# Fitting an antibody to an acidic, helical surface

How can an antibody grip a surface crowded with carboxylates? Charged groups are costly to pull out of water unless they find new partners. This site on phosphoribosyl-ATP pyrophosphatase from Sediminitomix flava poses that problem: it is mostly helical and rich in aspartate and glutamate, with basic, aliphatic and aromatic side chains among them.

Target sequence: MMEKNFAFSAQEGFRGAILQNYKTKQLLGIIYIAIDSLEELTLGQDIPVSANEKGKLIKIHHHNSQDSILLEVDSTSESTFEKEVNEKAGFIDYLSEIIADRKKADPSSSYTSSLFAKGINKVAQKVGEEAVEIVIEAKDDNKDLFMGEAADLLYHYLVLLEAKDYKLHEVIEVLEARHK

Starting antibody Fv: VH: QVQLVQSGAEVKKPGSSVKVSCKASGGKSSIKNVSWVRQAPGQGLEWMGWINLNLGKTNYAQKFQGRVIITADESSNTAYMELNSLKSEDTAVYYCAKMPSIIKFGPKIIPGGYIYIWGQGTMVTVSS VL: DIVLTQTPLSLPVSLGDQASISCRSSQSLLHSDGNTYLHWYLQKPGQSPKLLIYKVSNRFSGVPDRFSGSGSGTDFTLKISRVEAEDLGVYFCSQSLKDPPITFGAGTKLELK

The predicted pose of the binder on its target:
């Protein structure tokens, strides 16, 4: 049963809310929330993503004009938008957040936390190792092995950035400047 | 070009132990994720255990729990399998086997992967 | 432990024949990541095993295209379209669905009639 405070189409007394997957950053769709209910949104509550699927509310973003809202949700739902607007590249930002959290955590709690505790030389060594492994796999026709080493390299690269207290967007700014 | 080179054949008495080495060489490969598999004469393949250096983890087949110790030395790029309290039934060829690298950063069960490089095998004979 | 049952245990062939080997799992090998973790190895006489097919149907580098794998869930098949002398040996299916244990089928010996 649909909650009285939510709708799947625009109507009077409701505001549009863009739904985003909190991990992949994919846009999932648009729902409408009764204006009186906006201040009652609670982190962790169920948000209807489609008629048959719900997601847990993770984060709320308000626009300055207050005429639109962005909700990050934990959901397995597929997007209602065209595939081209929903590439999963935003997962890298989520990974960076997880890595930052693991830098603060107890060294015994995860591989990544232990890697930070071992220090910058070990982190840099892992990047070098993964770079060699992907070069080896690039000379082969086994896609599965290549993607595994590519993922490992990307992951350790992000760990190295965090170990230096640098942000991925700073690297992107360098690339943007070079494009011009 | 990546090769796994194992230590030579061994003849052991019941009750003793054996330690087989497995060195990765060629192509600047590293020991990251290695299984040990054995094959008794005329028999099939039997997985013994696994070490994953990225996860800092070892796992052993229930049959070998308490008798097998799998270790690795990153500086020498060498994995080791030690089997204790040997019996005549432990007569077999012992293989080290390289598996794809795995990094775990969530609670999901991660598949063990497939074996894409096998060592040449080490014959261990246990006889009185 | 996940049990893999191979049939037949022995498969006599003539060179140039088609060959088909079955592997049945005691439970589904489909992982939540969408992949199915069933693999095929060939052990030629006097040699170590070698990877042929990973994740049901993917030929490993250097494996001739006369080898193909198929199946889903619990039932899997390895096919050889034209058996060559270098294909003789013992074929093993293997599963790696969960971290441990990895298990193997008993093997199918492909041999000349």

Binder residues are marked HC (heavy chain) or LC (light chain), and unmarked residues belong to the target. Numbering runs sequentially along each chain and follows no antibody scheme. All structures and binding outcomes here are computer predictions, not measurements. Each trial mutates the incumbent, the best design so far, and is compared with it.

## Trial 1. What do HC G106Y and LC K55R do together?

Result: The variant is predicted to bind worse, and the starting design remains the incumbent.

HC G106 in CDR-H3 only grazes R102, while LC K55 in CDR-L2 forms a salt bridge with D144. The variant cannot be placed reliably on the target, so its contacts are unknown, and neither mutation can be blamed alone.

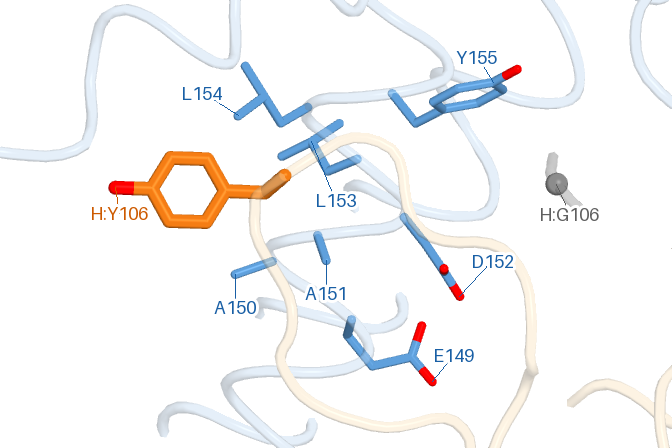
HC G106Y is overlaid on the earlier pose, with the old side chain gray, the new one orange and target residues E149 through Y155 blue. These views use one predicted model apiece and draw its polar contacts as dashes; the text follows the consensus of the predictions, so the two can differ.

## Trial 2. How does HC I103S affect binding?

Result: Predicted binding is about the same, and the incumbent stays.

In CDR-H3, HC I103 rests against Y111, D152, Y155 and H156. Serine keeps only a faint contact with D152. Since so much packing disappears at no clear cost, isoleucine may gain little from this partly polar patch.

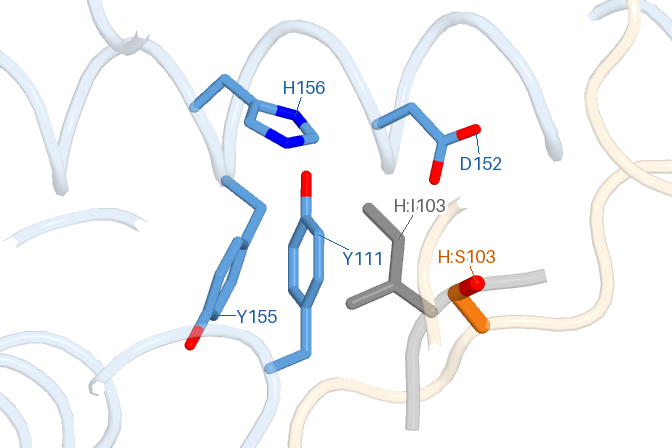
HC I103S is shown with target Y111, D152, Y155 and H156.

## Trial 3. What follows from HC Y114V?

Result: With valine, the design is predicted to bind worse, so tyrosine is retained.

HC Y114 in CDR-H3 hydrogen-bonds to D144 and lies against both D144 and L145. The variant has no dependable pose, but a plausible reading is that short, branched valine cannot reach across this surface.

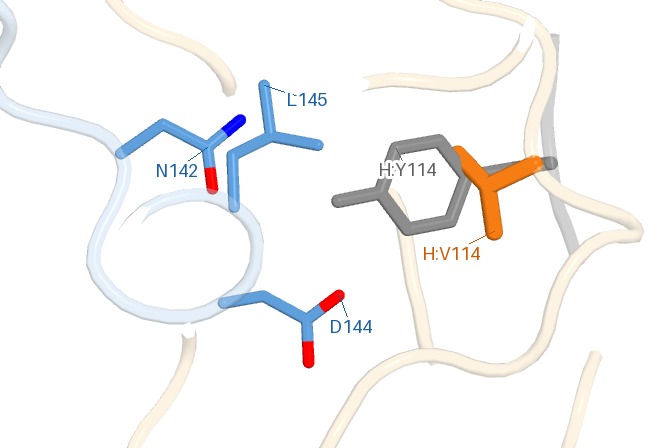
HC Y114V is overlaid on the earlier pose beside target N142, D144 and L145.

## Trial 4. What happens with HC S30P and HC P100S?

Result: This pair is predicted to bind worse and is dropped.

HC S30 in CDR-H1 hydrogen-bonds to E133 through both backbone and side chain, and HC P100 in CDR-H3 sits against L145. Proline has neither a hydroxyl nor a backbone NH to donate, while serine lacks proline's nonpolar ring. Either change could matter, and no trustworthy pose emerges to tell them apart.

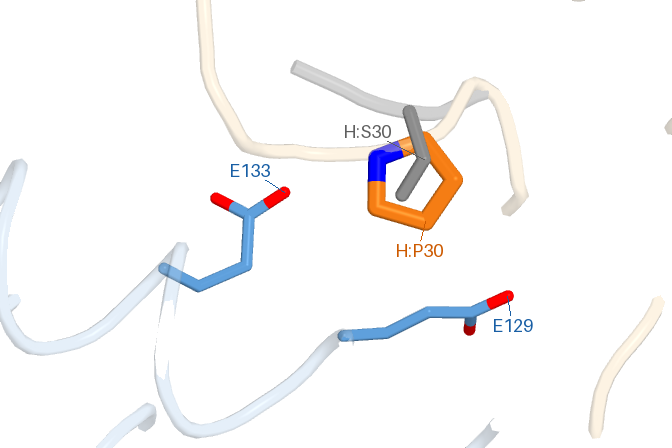
HC S30P is overlaid on the earlier pose near target E129 and E133.

## Trial 5. How does the design respond to HC Y116K?

Result: The lysine variant is predicted to bind worse, leaving the incumbent in place.

HC Y116 in CDR-H3 leans on L145. A positive charge might seem suited to an acidic target, but the immediate partner here is a leucine, which probably prefers an aromatic face. Where the lysine would lie is uncertain.

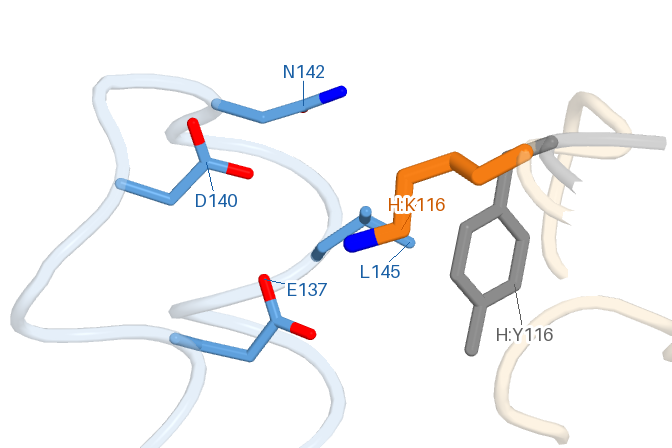
HC Y116K is overlaid on the earlier pose with target E137, D140, N142 and L145.

## Trial 6. What comes of pairing HC K28F with HC I103Y?

Result: The double mutant is predicted to bind better and becomes the incumbent.

In CDR-H1, HC F28 meets V132 as lysine did, now with a wholly nonpolar side chain. HC Y103 keeps contact with Y111, D152 and H156, gives up Y155, and reaches E130 with both packing and a hydrogen bond. Nearby, HC F105 gains contact with Y111, D152 and H156, while HC S101 loses its hydrogen bond to D152.

A ring with a polar tip plausibly suits this mixed patch, though neither mutation can take the credit alone.

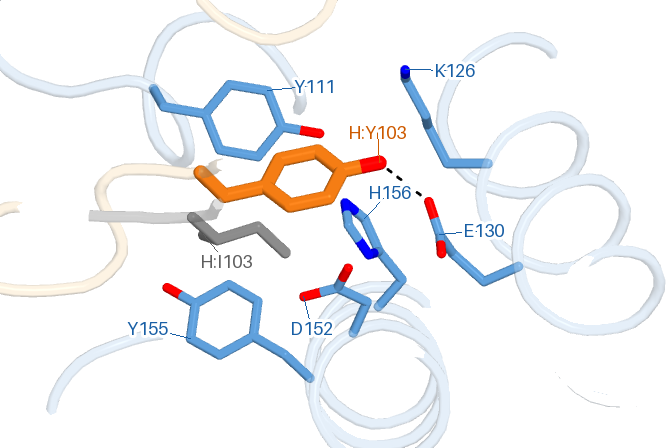
HC I103Y is shown among target Y111, K126, E130, D152, Y155 and H156.

## Trial 7. What does HC G106F change?

Result: Phenylalanine gives a design that is predicted to bind better, and it is carried forward.

Where glycine only brushed R102, HC F106 settles against L95. The added hydrophobic contact probably explains the gain, which comes even as HC K32 loses its salt bridge to E130. Tyrosine at this position in trial 1 came with another mutation and a different background, so the contrast cannot be pinned on its hydroxyl.

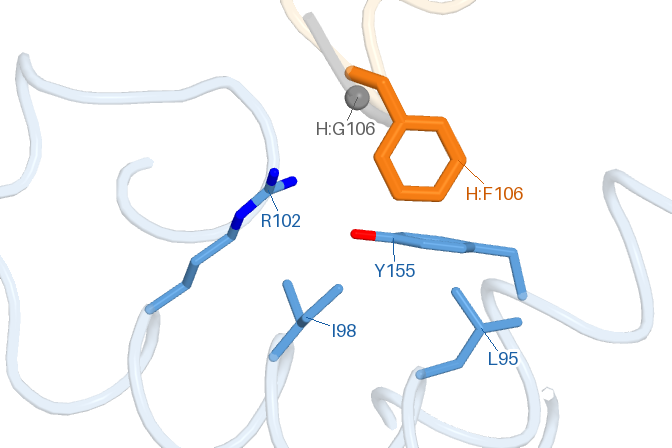
HC G106F is shown with target L95, I98, R102 and Y155.

## Trial 8. What is the effect of LC S61R?

Result: The variant is predicted to bind about as well as the incumbent and is not adopted.

LC S61 in CDR-L2 hydrogen-bonds to D140 in a target loop. Arginine lies along that aspartate and forms a salt bridge, and HC Y103 picks up contact with K126. The cost of desolvating and ordering a long charged side chain may cancel the benefit.

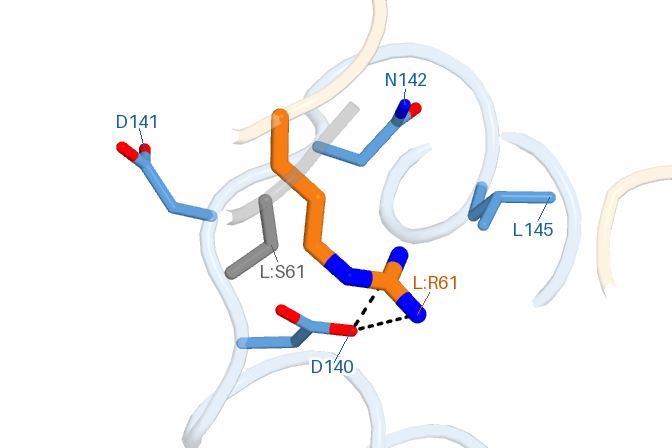
LC S61R is shown beside target D140, D141, N142 and L145.

## Trial 9. How does HC P100S fare alone?

Result: It is predicted to bind far worse, and proline stays.

HC P100 contacts L145, and the serine variant finds no convincing placement. Proline probably supplies both a nonpolar surface for the leucine and a backbone restraint for CDR-H3. This mutation could account for the loss in trial 4, although the effect of HC S30P remains unknown.

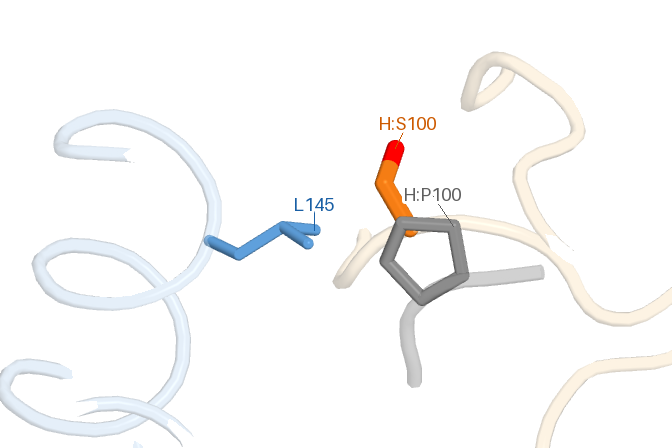
HC P100S is shown next to target L145.

## Trial 10. What happens when LC K55R joins LC F60S?

Result: Predicted binding is essentially unchanged, and neither mutation is kept.

LC R55 preserves the salt bridge with D144. LC F60, also in CDR-L2, touches N142 and L145, whereas serine makes no lasting contact. That ring appears dispensable, unless the arginine offsets its loss.

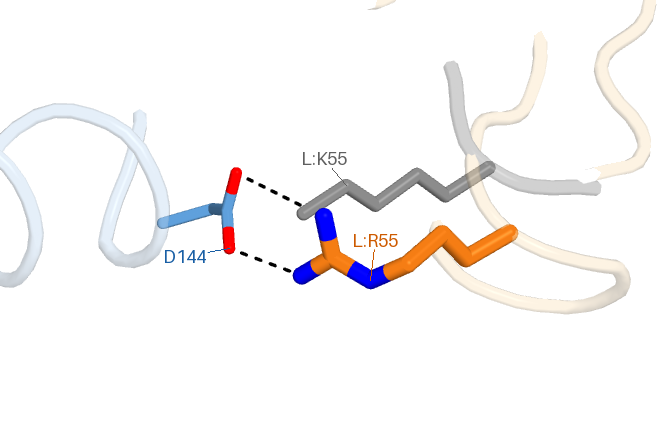
LC K55R is shown with target D144.

## Trial 11. What do HC F105I and HC Y114A do in combination?

Result: Together they yield a design predicted to bind far worse, and the incumbent stands.

In CDR-H3, HC F105 nestles among Y111, D152, Y155 and H156 and makes a backbone hydrogen bond to R102. HC Y114 hydrogen-bonds to D144 and contacts L145. Shrinking both side chains may weaken separate patches at once, but the modelled complex is too uncertain to show how.

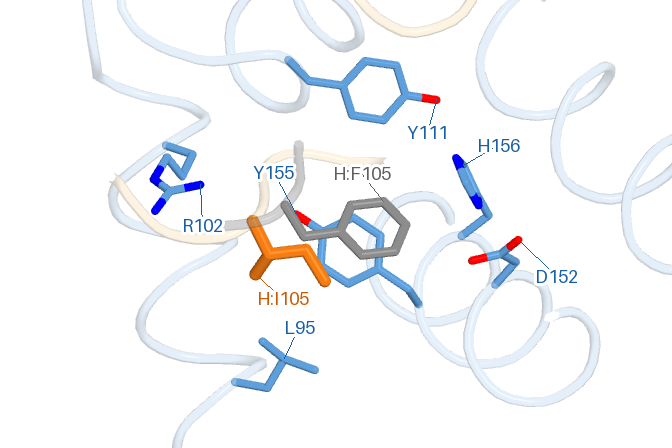
HC F105I is shown with target L95, R102, Y111, D152, Y155 and H156.

## Trial 12. What about HC F105N?

Result: This single mutant is predicted to bind far worse and is discarded.

Asparagine could in principle keep the backbone hydrogen bond to R102, but its small amide cannot cover Y111, D152, Y155 and H156 as a phenyl ring does. No reliable pose is available, so lost aromatic packing is an inference.

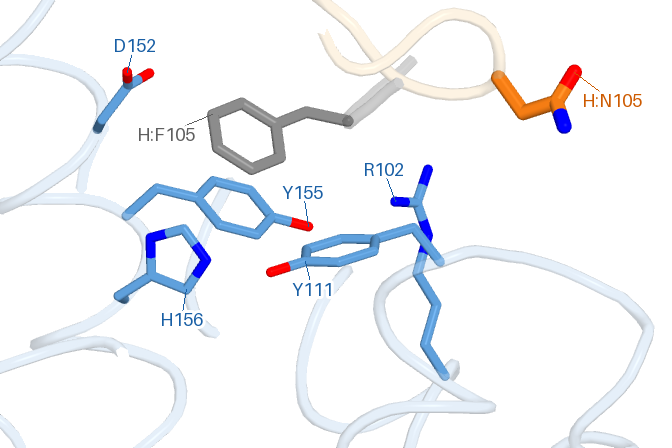
HC F105N is overlaid on the earlier pose among target R102, Y111, D152, Y155 and H156.

## Trial 13. Where do HC S29Y and HC I109P lead?

Result: The new design is predicted to bind better, and both mutations enter the incumbent.

HC S29 in CDR-H1 skims E133 and I136, and tyrosine skims only E133. In CDR-H3, neither HC I109 nor its proline replacement holds a persistent target contact. The contacts do not explain the gain. Proline may favor a useful loop shape, but it is not tested alone.

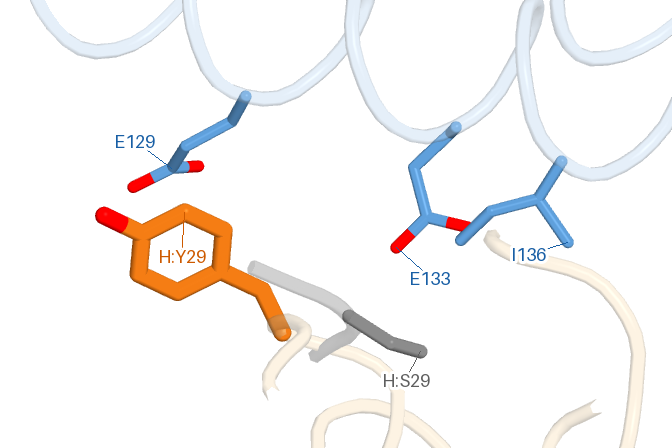
HC S29Y is shown near target E129, E133 and I136.

## Trial 14. How does HC Y103R compare?

Result: With arginine, the antibody is predicted to bind far worse, so tyrosine remains.

HC Y103 fits against Y111, E130, D152 and H156 and hydrogen-bonds to E130. Despite those acidic neighbors, the arginine variant has no well-defined pose. Its charge may be hard to bury here, particularly near K126. Small, neutral serine, tolerated in place of isoleucine in trial 2, would not face that penalty.

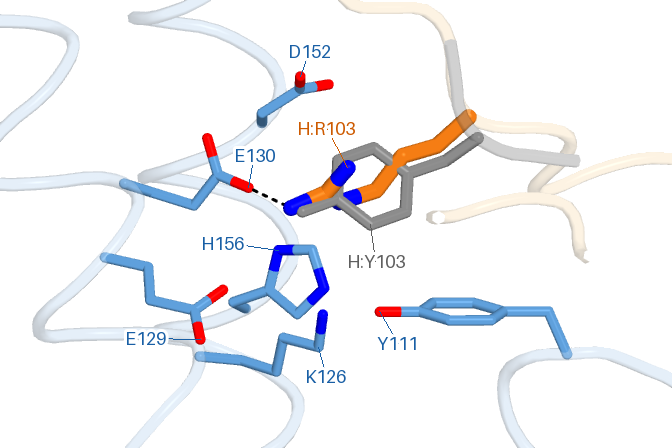
HC Y103R is shown with target Y111, K126, E129, E130, D152 and H156.

## Trial 15. What does HC K104P do?

Result: The proline variant is predicted to bind better and takes over as the incumbent.

HC K104 in CDR-H3 hardly reaches Y111, whereas proline rests against it. Elsewhere, HC Y29 gains a hydrogen bond to E137 and HC Y103 gains contact with K126. Proline rings pair well with aromatic faces, and this one may also steady the backbone between HC Y103 and HC F105.

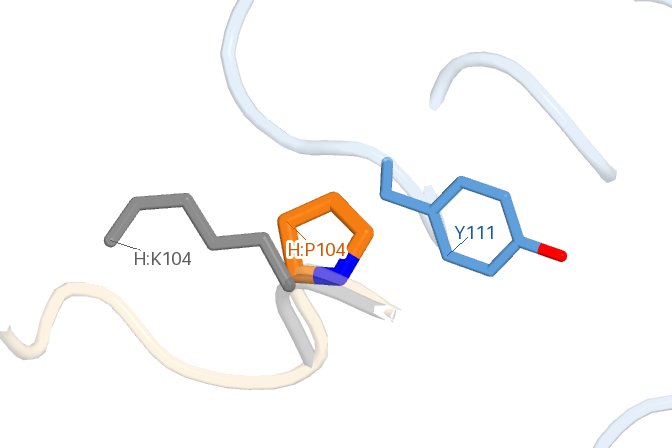
HC K104P is shown beside target Y111.

## Trial 16. What is the outcome of HC Y114M?

Result: Binding is predicted to stay about level, and the incumbent keeps its tyrosine.

Methionine retains the contact with L145 but gives up the hydrogen bond and packing with D144. LC Y54 gains hydrogen bonds to N142 and D144 while losing its packing against N142, and LC S61 loses its hydrogen bond to D140.

Set beside valine in trial 3, this suggests that reaching L145 matters more than having a hydroxyl, although the light chain's new bonds may compensate.

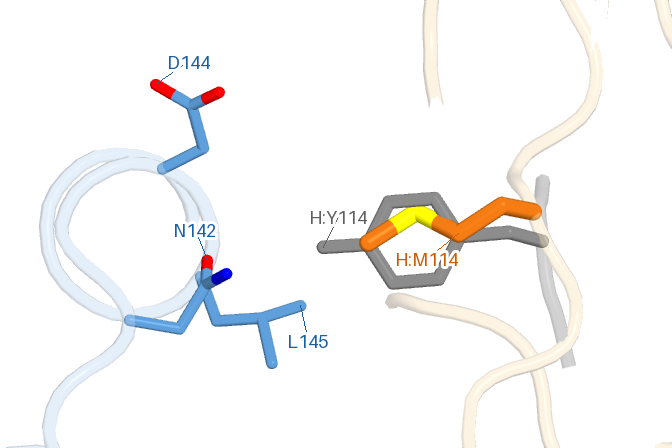
HC Y114M is shown with target N142, D144 and L145.

## Trial 17. How do HC F105G and LC Y54T act together?

Result: The combination is predicted to bind far worse, and neither mutation is carried forward.

Glycine removes the HC F105 ring that meets Y111, D152, Y155 and H156. Threonine replaces LC Y54, a framework residue lying against N142 and D144. The variant cannot be positioned with confidence. Trial 12 suggests that losing the phenylalanine could be enough, so the light chain's share is unresolved.

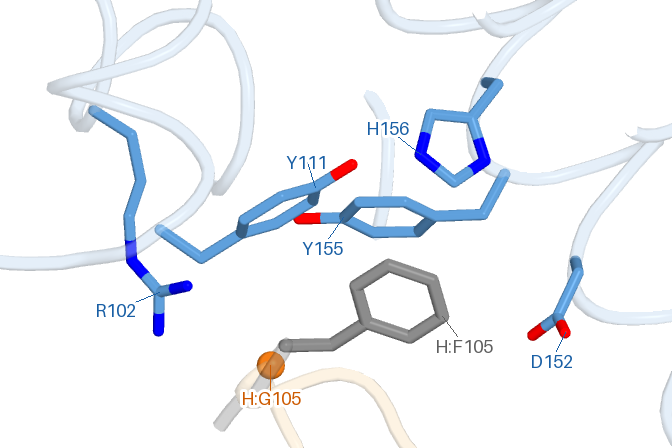
HC F105G is shown among target R102, Y111, D152, Y155 and H156.

## Which design comes out best?

The incumbent from trial 15 is the overall best. It carries HC K28F, HC S29Y, HC I103Y, HC K104P, HC G106F and HC I109P, with the light chain unchanged. It is predicted to bind far better than the starting design, and confidence in its modelled interface is moderate.

Final sequence: VH: QVQLVQSGAEVKKPGSSVKVSCKASGGFYSIKNVSWVRQAPGQGLEWMGWINLNLGKTNYAQKFQGRVIITADESSNTAYMELNSLKSEDTAVYYCAKMPSIYPFFPKPIPGGYIYIWGQGTMVTVSS VL: DIVLTQTPLSLPVSLGDQASISCRSSQSLLHSDGNTYLHWYLQKPGQSPKLLIYKVSNRFSGVPDRFSGSGSGTDFTLKISRVEAEDLGVYFCSQSLKDPPITFGAGTKLELK

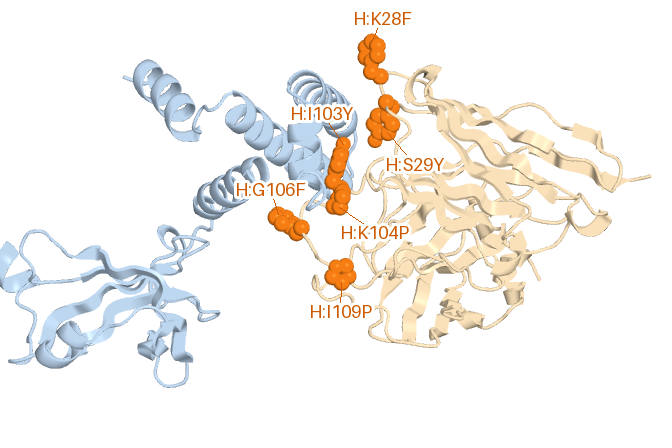
The whole final complex shows the target in pale blue and the binder in pale orange, with side chains that differ from the start as orange spheres.

## What does this target want from a binder?

Despite the site's acidity, the predictions favor an uncharged, ring-rich stretch in CDR-H3. Phenylalanine at HC 105 covers Y111, D152, Y155 and H156. Around it, tyrosine at HC 103 offers a hydroxyl to E130, proline at HC 104 meets Y111, and phenylalanine at HC 106 reaches L95.

At the patch around L145, they favor proline at HC 100, tyrosine over lysine at HC 116, and a long, largely nonpolar side chain such as tyrosine or methionine at HC 114. Aromatics at HC 28 and HC 29 contact V132 and I136 in the final model, but like proline at HC 109, they are supported only by paired mutations.

Polar partners accompany this packing. In the final model HC K32 pairs with E129, E130 and E133, and HC N54 hydrogen-bonds to K126, though neither position is tested. Either lysine or arginine at LC 55 can pair with D144.

The predictions argue against removing the ring at HC 105, putting serine at HC 100 or shortening HC 114 to valine. They also discourage adding positive charge simply because the target is acidic: predicted binding is unchanged with it at LC 61, worse at HC 116 and far worse at HC 103.